Researcher: A leucine flanked along its helix by a glutamate and a proline marks this site on an actinomycete chorismate mutase.

The target is: MDYVRQTEAFSDFRWRRLAMGTAAAATLVALAPSSAEAAIPNLDPHSAPSAVRPGSAGALGPLADIAVRPGSAGALGPLADIAVQRILLGDKVAEAKFGTDQPIDDPAREQQELDAVAAMASSEGIDPDASVRFFQAQIEANKVVQRGLYALWTKHPELRPSERPDLATEVRPELDQITTEIIQRLKATQDVRGDTARCRSLLLDAKPSAELRSRLDALHRKALTVALRSVCTSD

The starting minibinder is: TFAERVDEMSEFLDAAEDDDDITFDEFDELRREFIDFVEDAFQAAEDDGDDDDFGGLSDEQYDDLSDFMDRLRRLYRRLRARQ

The predicted pose of the binder on its target:
Amino acid sequence: MDYVRQTEAFSDFRWRRLAMGTAAAATLVALAPSSAEAAIPNLDPHSAPSAVRPGSAGALGPLADIAVRPGSAGALGPLADIAVQRILLGDKVAEAKFGTDQPIDDPAREQQELDAVAAMASSEGIDPDASVRFFQAQIEANKVVQRGLYALWTKHPELRPSERPDLATEVRPELDQITTEIIQRLKATQDVRGDTARCRSLLLDAKPSAELRSRLDALHRKALTVALRSVCTSD
Amino acid sequence: TFAERVDEMSEFLDAAEDDDDITFDEFDELRREFIDFVEDAFQAAEDDGDDDDFGGLSDEQYDDLSDFMDRLRRLYRRLRARQ
């Protein structure tokens, strides 16, 4: 919405003065080599010296490397990436269920999943209520994917997949494995997620980085927005 | 346009990569400019998409943005090593 504002804010930076002298030469960047990624140092949860001062553009500086790191874009990068993996399994859920009598909304099954999540969180020593809220968002994100794909395939039957994965034997075991991995990522990020301002700053980078790494279209980006809505809710 | 933003971002990264005195605050501003570019590109693709294809970026656009992300990551690593 406010696209033009961003460009003007950057115009006074010293790099703009230097770049004005070299603007004509910038065309070679499009031929840059493909993604050979260099290893970067492990996450530094204190790379910002204690709370970054309010009102500073540098509030995100210590976490910048984290946000652009493949597979670990900041302290929340791995959590965003596993959420994307679960969202992409939503495609297989939709493929398995489309054209059957299985509902998208299944409150009894959803509650069974949430009860299992609460039990796993308790056994790992992390907050079961926060873990349940996160998984509620995962369930809703999966419904966004299912509804979007159902609408597409209803309107364009030629686009529906010819093969239907078996939900019980192929898809649900992968969802169960991802559930275990998510619990570990929730445990690893518990402290960061409790600091709401820091968590929101990290998420601003982690989400688009995960979307780029997985090349998500608008449907799956919308689902990721839903999936991450409760990451930073600390009560 | 997307191509114009790519050229602009290339110039910023070229200049930042040549700057031995870049600070974390200056890097953070460059990183935020890149994230804003990414979000603007996603929004533009969504606005131009129709209800049949969900409005994704092209492979070439994703390649360009991924290359910038890699350059930012390497620049940050250099800053960390200097500190």
């Amino acid at each position: 919405m406010d696209y033009v504002r961003q460009t003007e804010a950057f115009s006074d930076f010293r790099w703009r003065r230097l770049a004005m002298g070299t603007a004509a030469a910038a065309t070679l960047v499009a031929l840059a080599p493909s993604s050979a990624e260099a290893a970067i140092p492990n996450l530094d949860p204190h790379s910002a010296p204690s709370a970054v001062r309010p009102g500073s553009a540098g509030a995100l500086g210590p976490l910048a490397d984290i946000a652009v790191r493949p597979g670990s874009a900041g302290a929340l990068g791995p959590l965003a990436d596993i959420a994307v993996q679960r969202i992409l399994l939503g495609d297989k859920v939709a493929e398995a269920k489309f054209g059957t009598d299985q509902p998208i909304d299944d409150p009894a099954r959803e509650q069974q999943e949430l009860d299992a999540v609460a039990a796993m969180a308790s056994s790992e020593g992390i907050d079961p209520d926060a873990s349940v809220r996160f998984f509620q968002a995962q369930i809703e994100a999966n419904k966004v994917v299912q509804r979007g794909l159902y609408a597409l395939w209803t309107k364009h039957p030629e686009l529906r997949p010819s093969e239907r994965p078996d939900l019980a034997t192929e898809v649900r075991p992968e969802l169960d494995q991802i559930t275990t991995e998510i619990i570990q990522r929730l445990k690893a990020t518990q402290d960061v997620r409790g600091d709401t301002a820091r968590c929101r700053s990290l998420l601003l980078d982690a989400k688009p980085s995960a979307e780029l790494r997985s090349r998500l279209d608008a449907l799956h980006r919308k689902a990721l927005t839903v999936a991450l809505r409760s990451v930073c809710t600390s009560d | 346009t997307f191509a114009e933003r790519v050229d602009e971002m290339s110039e910023f990264l070229d200049a930042a990569e040549d700057d031995d005195d870049i600070t974390f605050d200056e890097f953070d501003e460059l990183r935020r400019e890149f994230i804003d570019f990414v979000e603007d590109a996603f929004q533009a693709a969504e606005d131009d998409g129709d209800d049949d294809d969900f409005g994704g970026l092209s492979d070439e656009q994703y390649d360009d943005l991924s290359d910038f992300m890699d350059r930012l990551r390497r620049l940050y690593r250099r800053l960390r090593a200097r500190q």

How do they meet?

Modeller: The binder's second and third helices gather around that leucine, target Leu212, while its first helix lies against target Trp15 and Arg16. The structures are computed, and every effect I describe comes from a prediction model's assessment of the interface, with nothing measured.

Researcher: Does leucine in place of binder Met69 improve binding?

Modeller: No, the prediction is a regression. Met69, in the third helix, rests on target Leu212, whereas leucine finds no lasting contact, perhaps because it is shorter and less flexible. The pose shifts, and binder Phe34 leaves Leu212 too. The starting design remains the baseline.

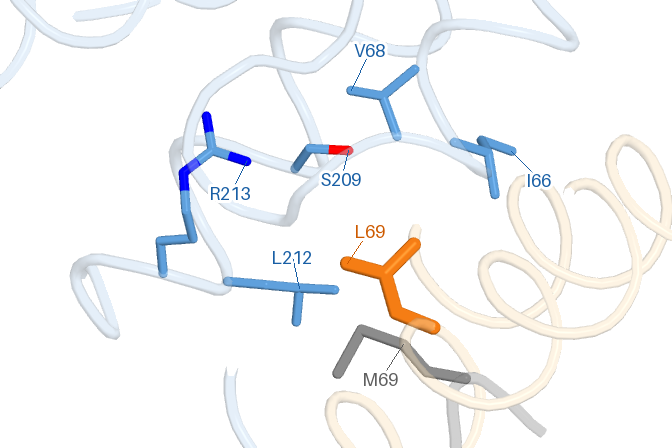
Leucine replacing Met69 near target Ser209 and Leu212, with the old side chain gray, the new one orange and target residues blue. In every panel, a dashed line is a polar contact in that particular model; a bond that most other predictions lack is treated as absent in the text.

Researcher: If built, would a candidate with phenylalanine in place of binder Asp28 beat the baseline?

Modeller: Most likely, by the prediction. Neither residue holds a steady target contact from this second-helix position, so the benefit seems indirect. The binder resettles: its Phe34 and Met69 leave target Leu212, but its Ile35 reaches target Leu204 and its Asp59 forms a salt bridge with target Arg215. This becomes the baseline.

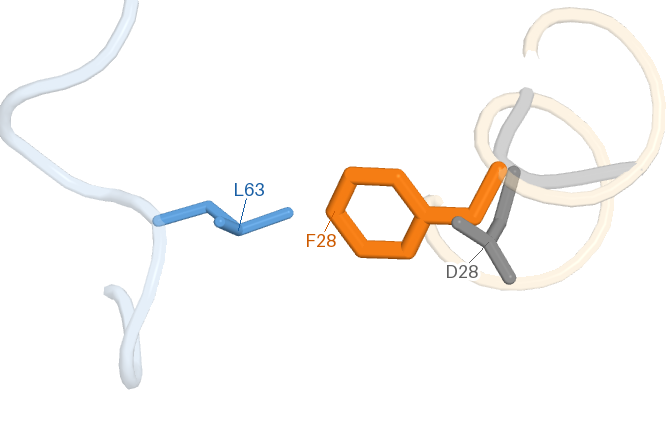
Phenylalanine replacing Asp28, with target Leu63.

Researcher: Does leucine in place of binder Arg73 make a poorer binder?

Modeller: Yes, far poorer in the model. In the baseline, this third-helix arginine pairs with target Asp205 and hydrogen-bonds to target Ser209 and the backbone of Ser72. Leucine has neither charge nor side-chain donors and keeps no steady contact, which probably explains the drop.

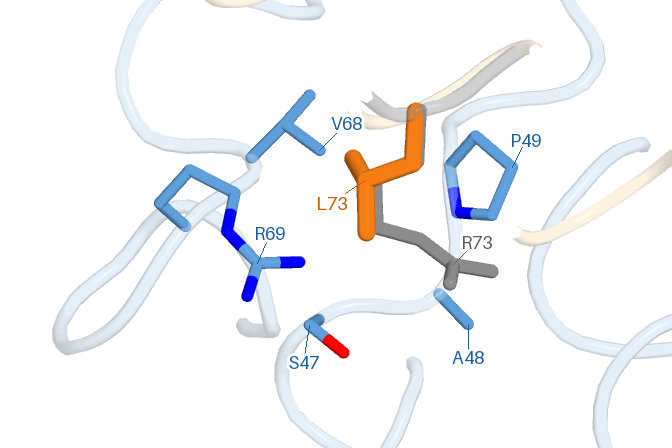
Leucine replacing Arg73, with target Pro49, Val68 and Arg69.

Researcher: Summarise the consequence of phenylalanine in place of binder Glu29.

Modeller: Predicted binding is essentially unaltered. Both side chains lie against target Phe13 from the second helix, so an aromatic ring apparently adds little to what glutamate already offers. The baseline keeps Glu29.

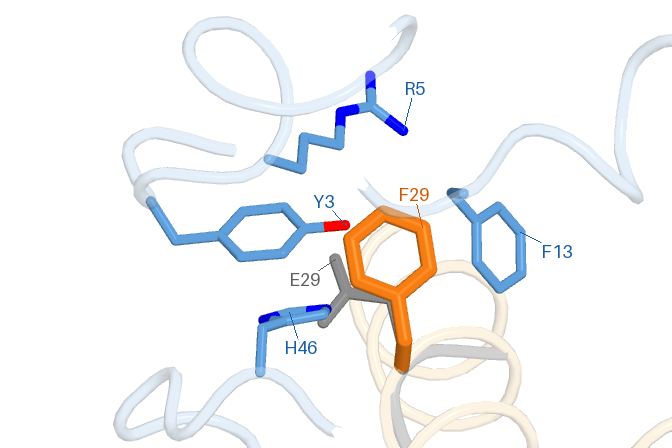
Phenylalanine replacing Glu29, with target Tyr3 and Phe13.

Researcher: Is binding preserved with valine in place of binder Asp59?

Modeller: No, it is predicted to fall sharply. Asp59, in the third helix, holds target Arg215 through a salt bridge and a hydrogen bond involving backbone. Valine cannot pair with that positive charge, a plausible cause, though the candidate has no reliable pose from which to read new contacts.

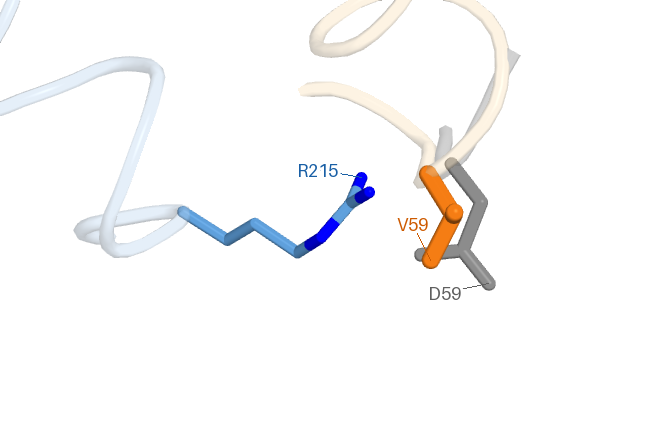
Valine replacing Asp59, with target Arg215.

Researcher: I only have budget for improvements. Does glutamine in place of binder Gly55 qualify?

Modeller: It doesn't; computed binding drops steeply. This loop glycine just grazes target Ala218 and Arg221. Glutamine makes a backbone hydrogen bond with Ala218, but binder Asp51 and Asp52 lose contacts with target His156. The loop may need glycine's backbone freedom to seat those neighbours.

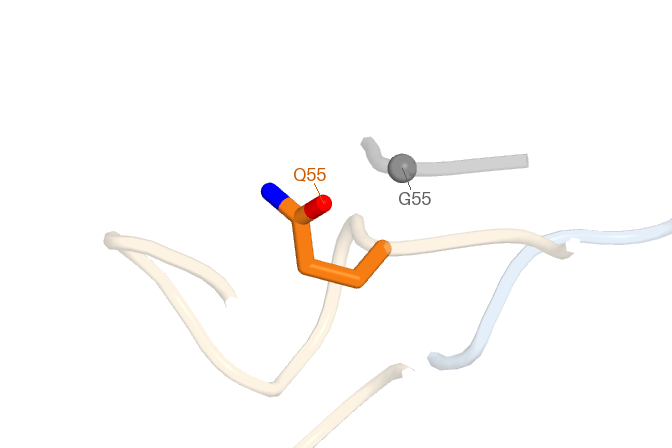
Glutamine replacing Gly55, with no target residue close enough to draw.

Researcher: Is leucine in place of binder Phe28 an improvement?

Modeller: No, modelled binding is neither better nor worse. Like phenylalanine, leucine has no regular partner on the target. That suggests the earlier gain comes from removing aspartate or adding hydrophobic character, with no special need for a ring. Phe28 stays.

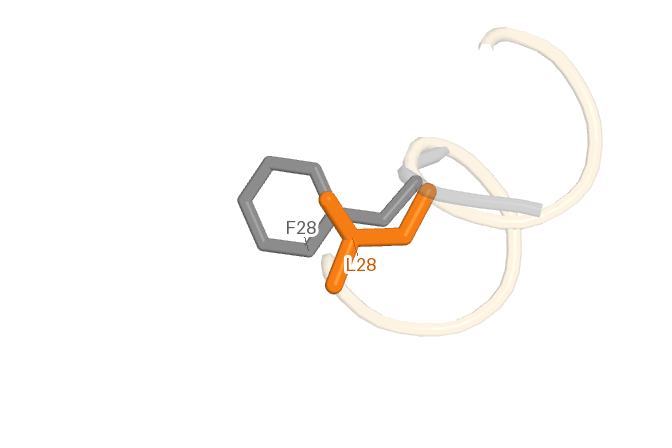
Leucine replacing Phe28, with no target residue nearby.

Researcher: Would a candidate with leucine in place of binder Phe12 outdo the baseline?

Modeller: Most likely, yes, as modelled. Phe12, in the first helix, leans on target Trp15 and Arg16, and leucine gives up both. In the shifted pose, binder Arg31 gains packing against target Leu204, while binder Arg73 loses its bond to target Ser72. Releasing the first helix may let the rest sit better, though the contacts don't establish that. The baseline now carries Leu12 and Phe28.

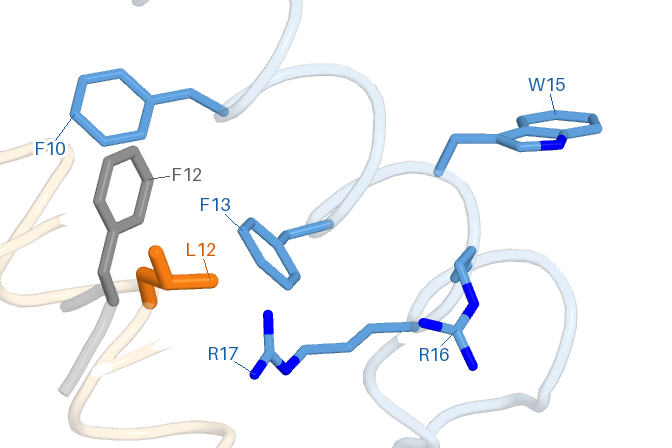
Leucine replacing Phe12, with target Phe13, Trp15 and Arg16.

Researcher: Is the binder poorer with tyrosine in place of its Phe42?

Modeller: Yes, it is expected to bind less well. From the second helix, Phe42 covers target Glu211, Leu212 and Arg221. Tyrosine keeps that packing and hydrogen-bonds to Glu211, but the backbone bond to Arg221 goes, and binder Arg31 and Val38 lose contacts along the target helix. Accommodating the hydroxyl seems to cost more than its bond returns.

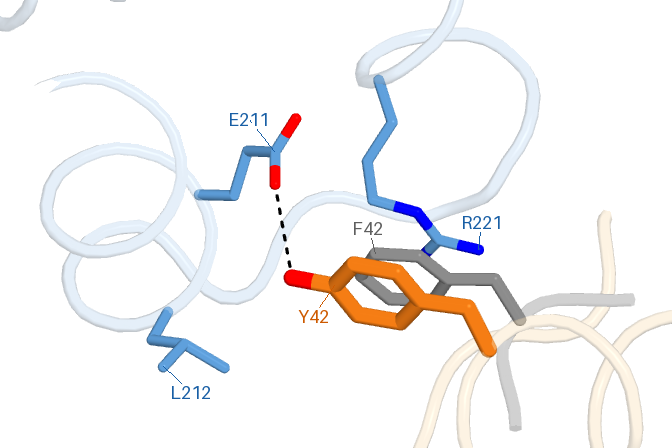
Tyrosine replacing Phe42, with target Glu211, Leu212 and Arg221.

Researcher: On the present baseline, what follows from leucine in place of binder Met69?

Modeller: Greatly reduced binding, in the prediction. Met69 now sits against target Asp205, while leucine settles on target Ser209 and Leu212. Binder Val38 loses Leu212, and binder Asp51 loses its hydrogen bonds to target His156. In both backgrounds, flexible methionine appears to suit the surrounding interface better than a branched side chain.

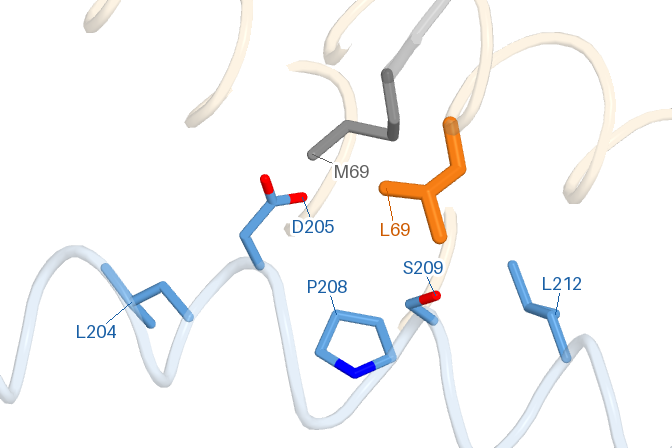
Leucine replacing Met69, with target Asp205, Ser209 and Leu212.

Researcher: Does binding survive glutamate in place of binder Asp25?

Modeller: Yes, predicted binding is essentially preserved. Neither side chain engages the target steadily from this spot in the second helix, and the charge is the same, so the extra length presumably matters little. Asp25 stays.

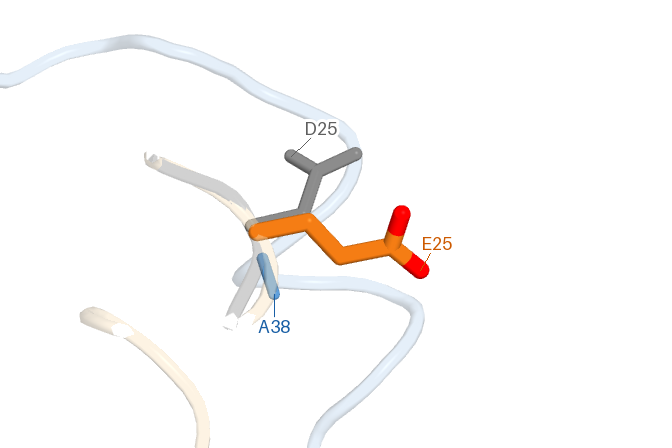
Glutamate replacing Asp25, with target Ala38.

Researcher: Would leucine in place of binder Arg77 earn a share of my budget?

Modeller: It wouldn't; modelled binding goes down. Arg77, in the third helix, has no stable target contact. Leucine picks up target Ile66, while binder Glu29 slips off target Phe13. An added hydrophobic contact is no guarantee of a gain, and the cause of the decline is unclear.

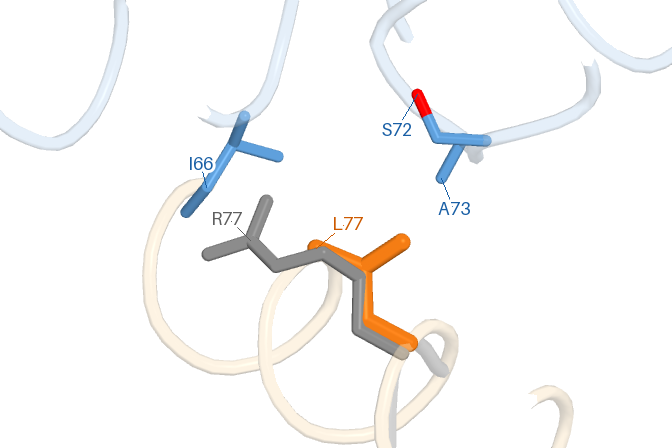
Leucine replacing Arg77, with target Ile66, Ser72 and Ala73.

Researcher: Does leucine in place of binder Phe24 improve matters?

Modeller: No, computed binding stays about level. This second-helix position makes no sustained contact with the target either way, and one hydrophobic residue seems to serve as well as the other. The baseline is unchanged.

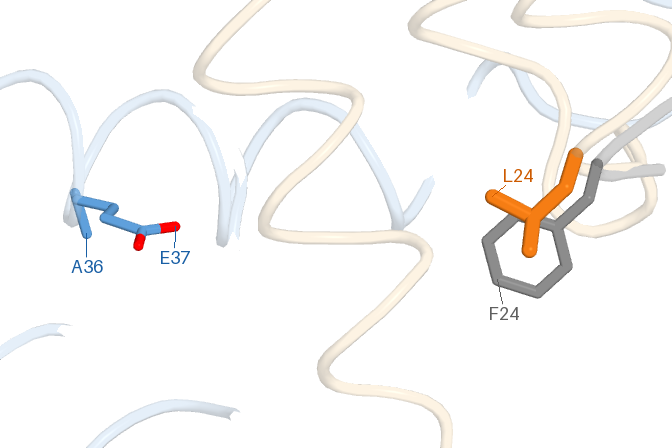
Leucine replacing Phe24, with target Ala36 and Glu37.

Researcher: Suppose glutamate in place of binder Phe42 were built. Would it beat the baseline?

Modeller: Probably not; it is predicted to fall far short. Glutamate keeps contact with target Arg221 but abandons the packing on Leu212 and puts a negative charge beside Glu211. Binder Arg31 also loses target Ser201 and Leu204. Taken with tyrosine, this suggests the position prefers a wholly nonpolar side chain.

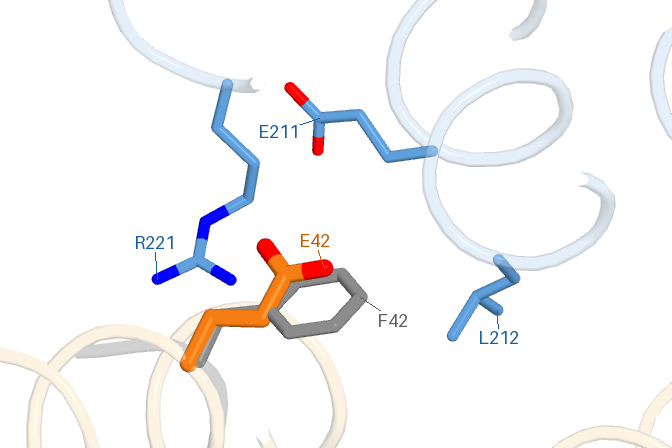
Glutamate replacing Phe42, with target Glu211, Leu212 and Arg221.

Researcher: Does serine in place of binder Phe54 give a poorer binder?

Modeller: Yes, a much poorer one by prediction. Phe54 reaches from the loop to target Leu149, Leu152, Asp217 and Leu219. Serine retains Asp217 and the backbone hydrogen bond with Ala218, but loses the leucines. Filling that hydrophobic pocket is probably the ring's main contribution.

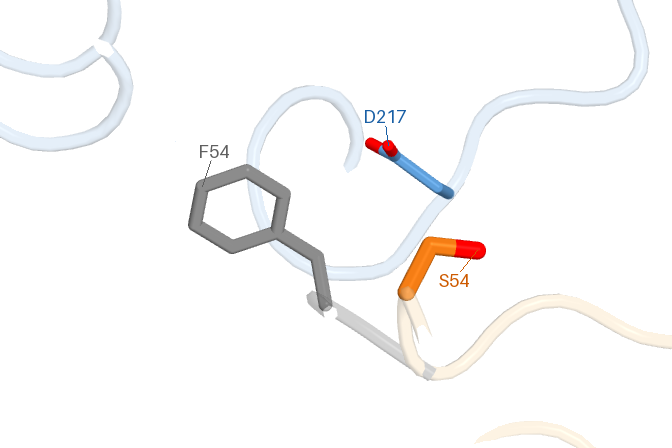
Serine replacing Phe54, with target Asp217.

Researcher: Sum up the effect of methionine in place of binder Arg77.

Modeller: Expected binding is about the same, so Arg77 stays. Methionine only brushes target Val68, where arginine has no steady partner, and binder Asp51 loses a hydrogen bond to target His156. Binder Glu29 leaves target Phe13 here too, so neither that loss nor the missing charge alone explains leucine's result.

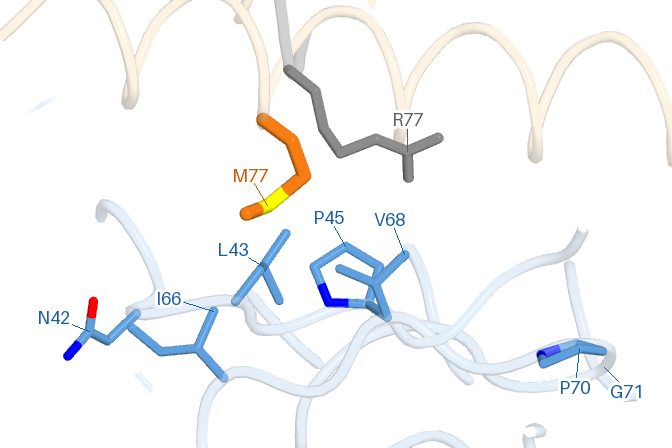
Methionine replacing Arg77, with target Ile66, Val68 and Pro70.

Researcher: Which design comes out best overall?

Modeller: The one with phenylalanine in place of Asp28 and leucine in place of Phe12. It is predicted to bind far better than the start, with a confidently modelled interface, although neither new side chain contacts the target steadily.

Its sequence is: TFAERVDEMSELLDAAEDDDDITFDEFFELRREFIDFVEDAFQAAEDDGDDDDFGGLSDEQYDDLSDFMDRLRRLYRRLRARQ

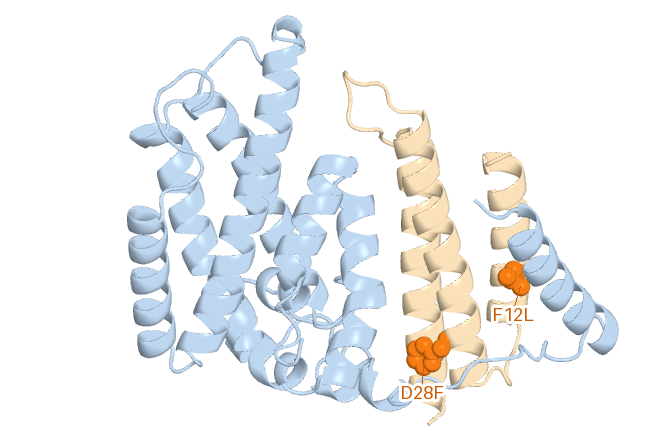
The final complex, with the target pale blue, the binder pale orange and the substituted side chains as orange spheres.

Researcher: What does this target want from a binder?

Modeller: The predictions favor binder Phe54 in the pocket formed by target Leu149, Leu152 and Leu219, and binder Phe42 across target Glu211, Leu212 and Arg221. They favor complementary charges, with binder Asp59 facing target Arg215 and binder Arg73 facing target Asp205, along with flexible methionine at binder position 69 and glycine at 55. Binder Val38, Tyr62 and Leu65 also surround target Leu212, though no substitution tests them.

Outside that core, the binder does better with leucine at 12 and a hydrophobic residue at 28, while 24, 25 and 29 tolerate the substitutions tried. The predictions argue against polar groups at 42, a small polar residue at 54, glutamine at 55, leucine at 69 or 77, and trading the salt bridges at 59 and 73 for hydrophobic side chains.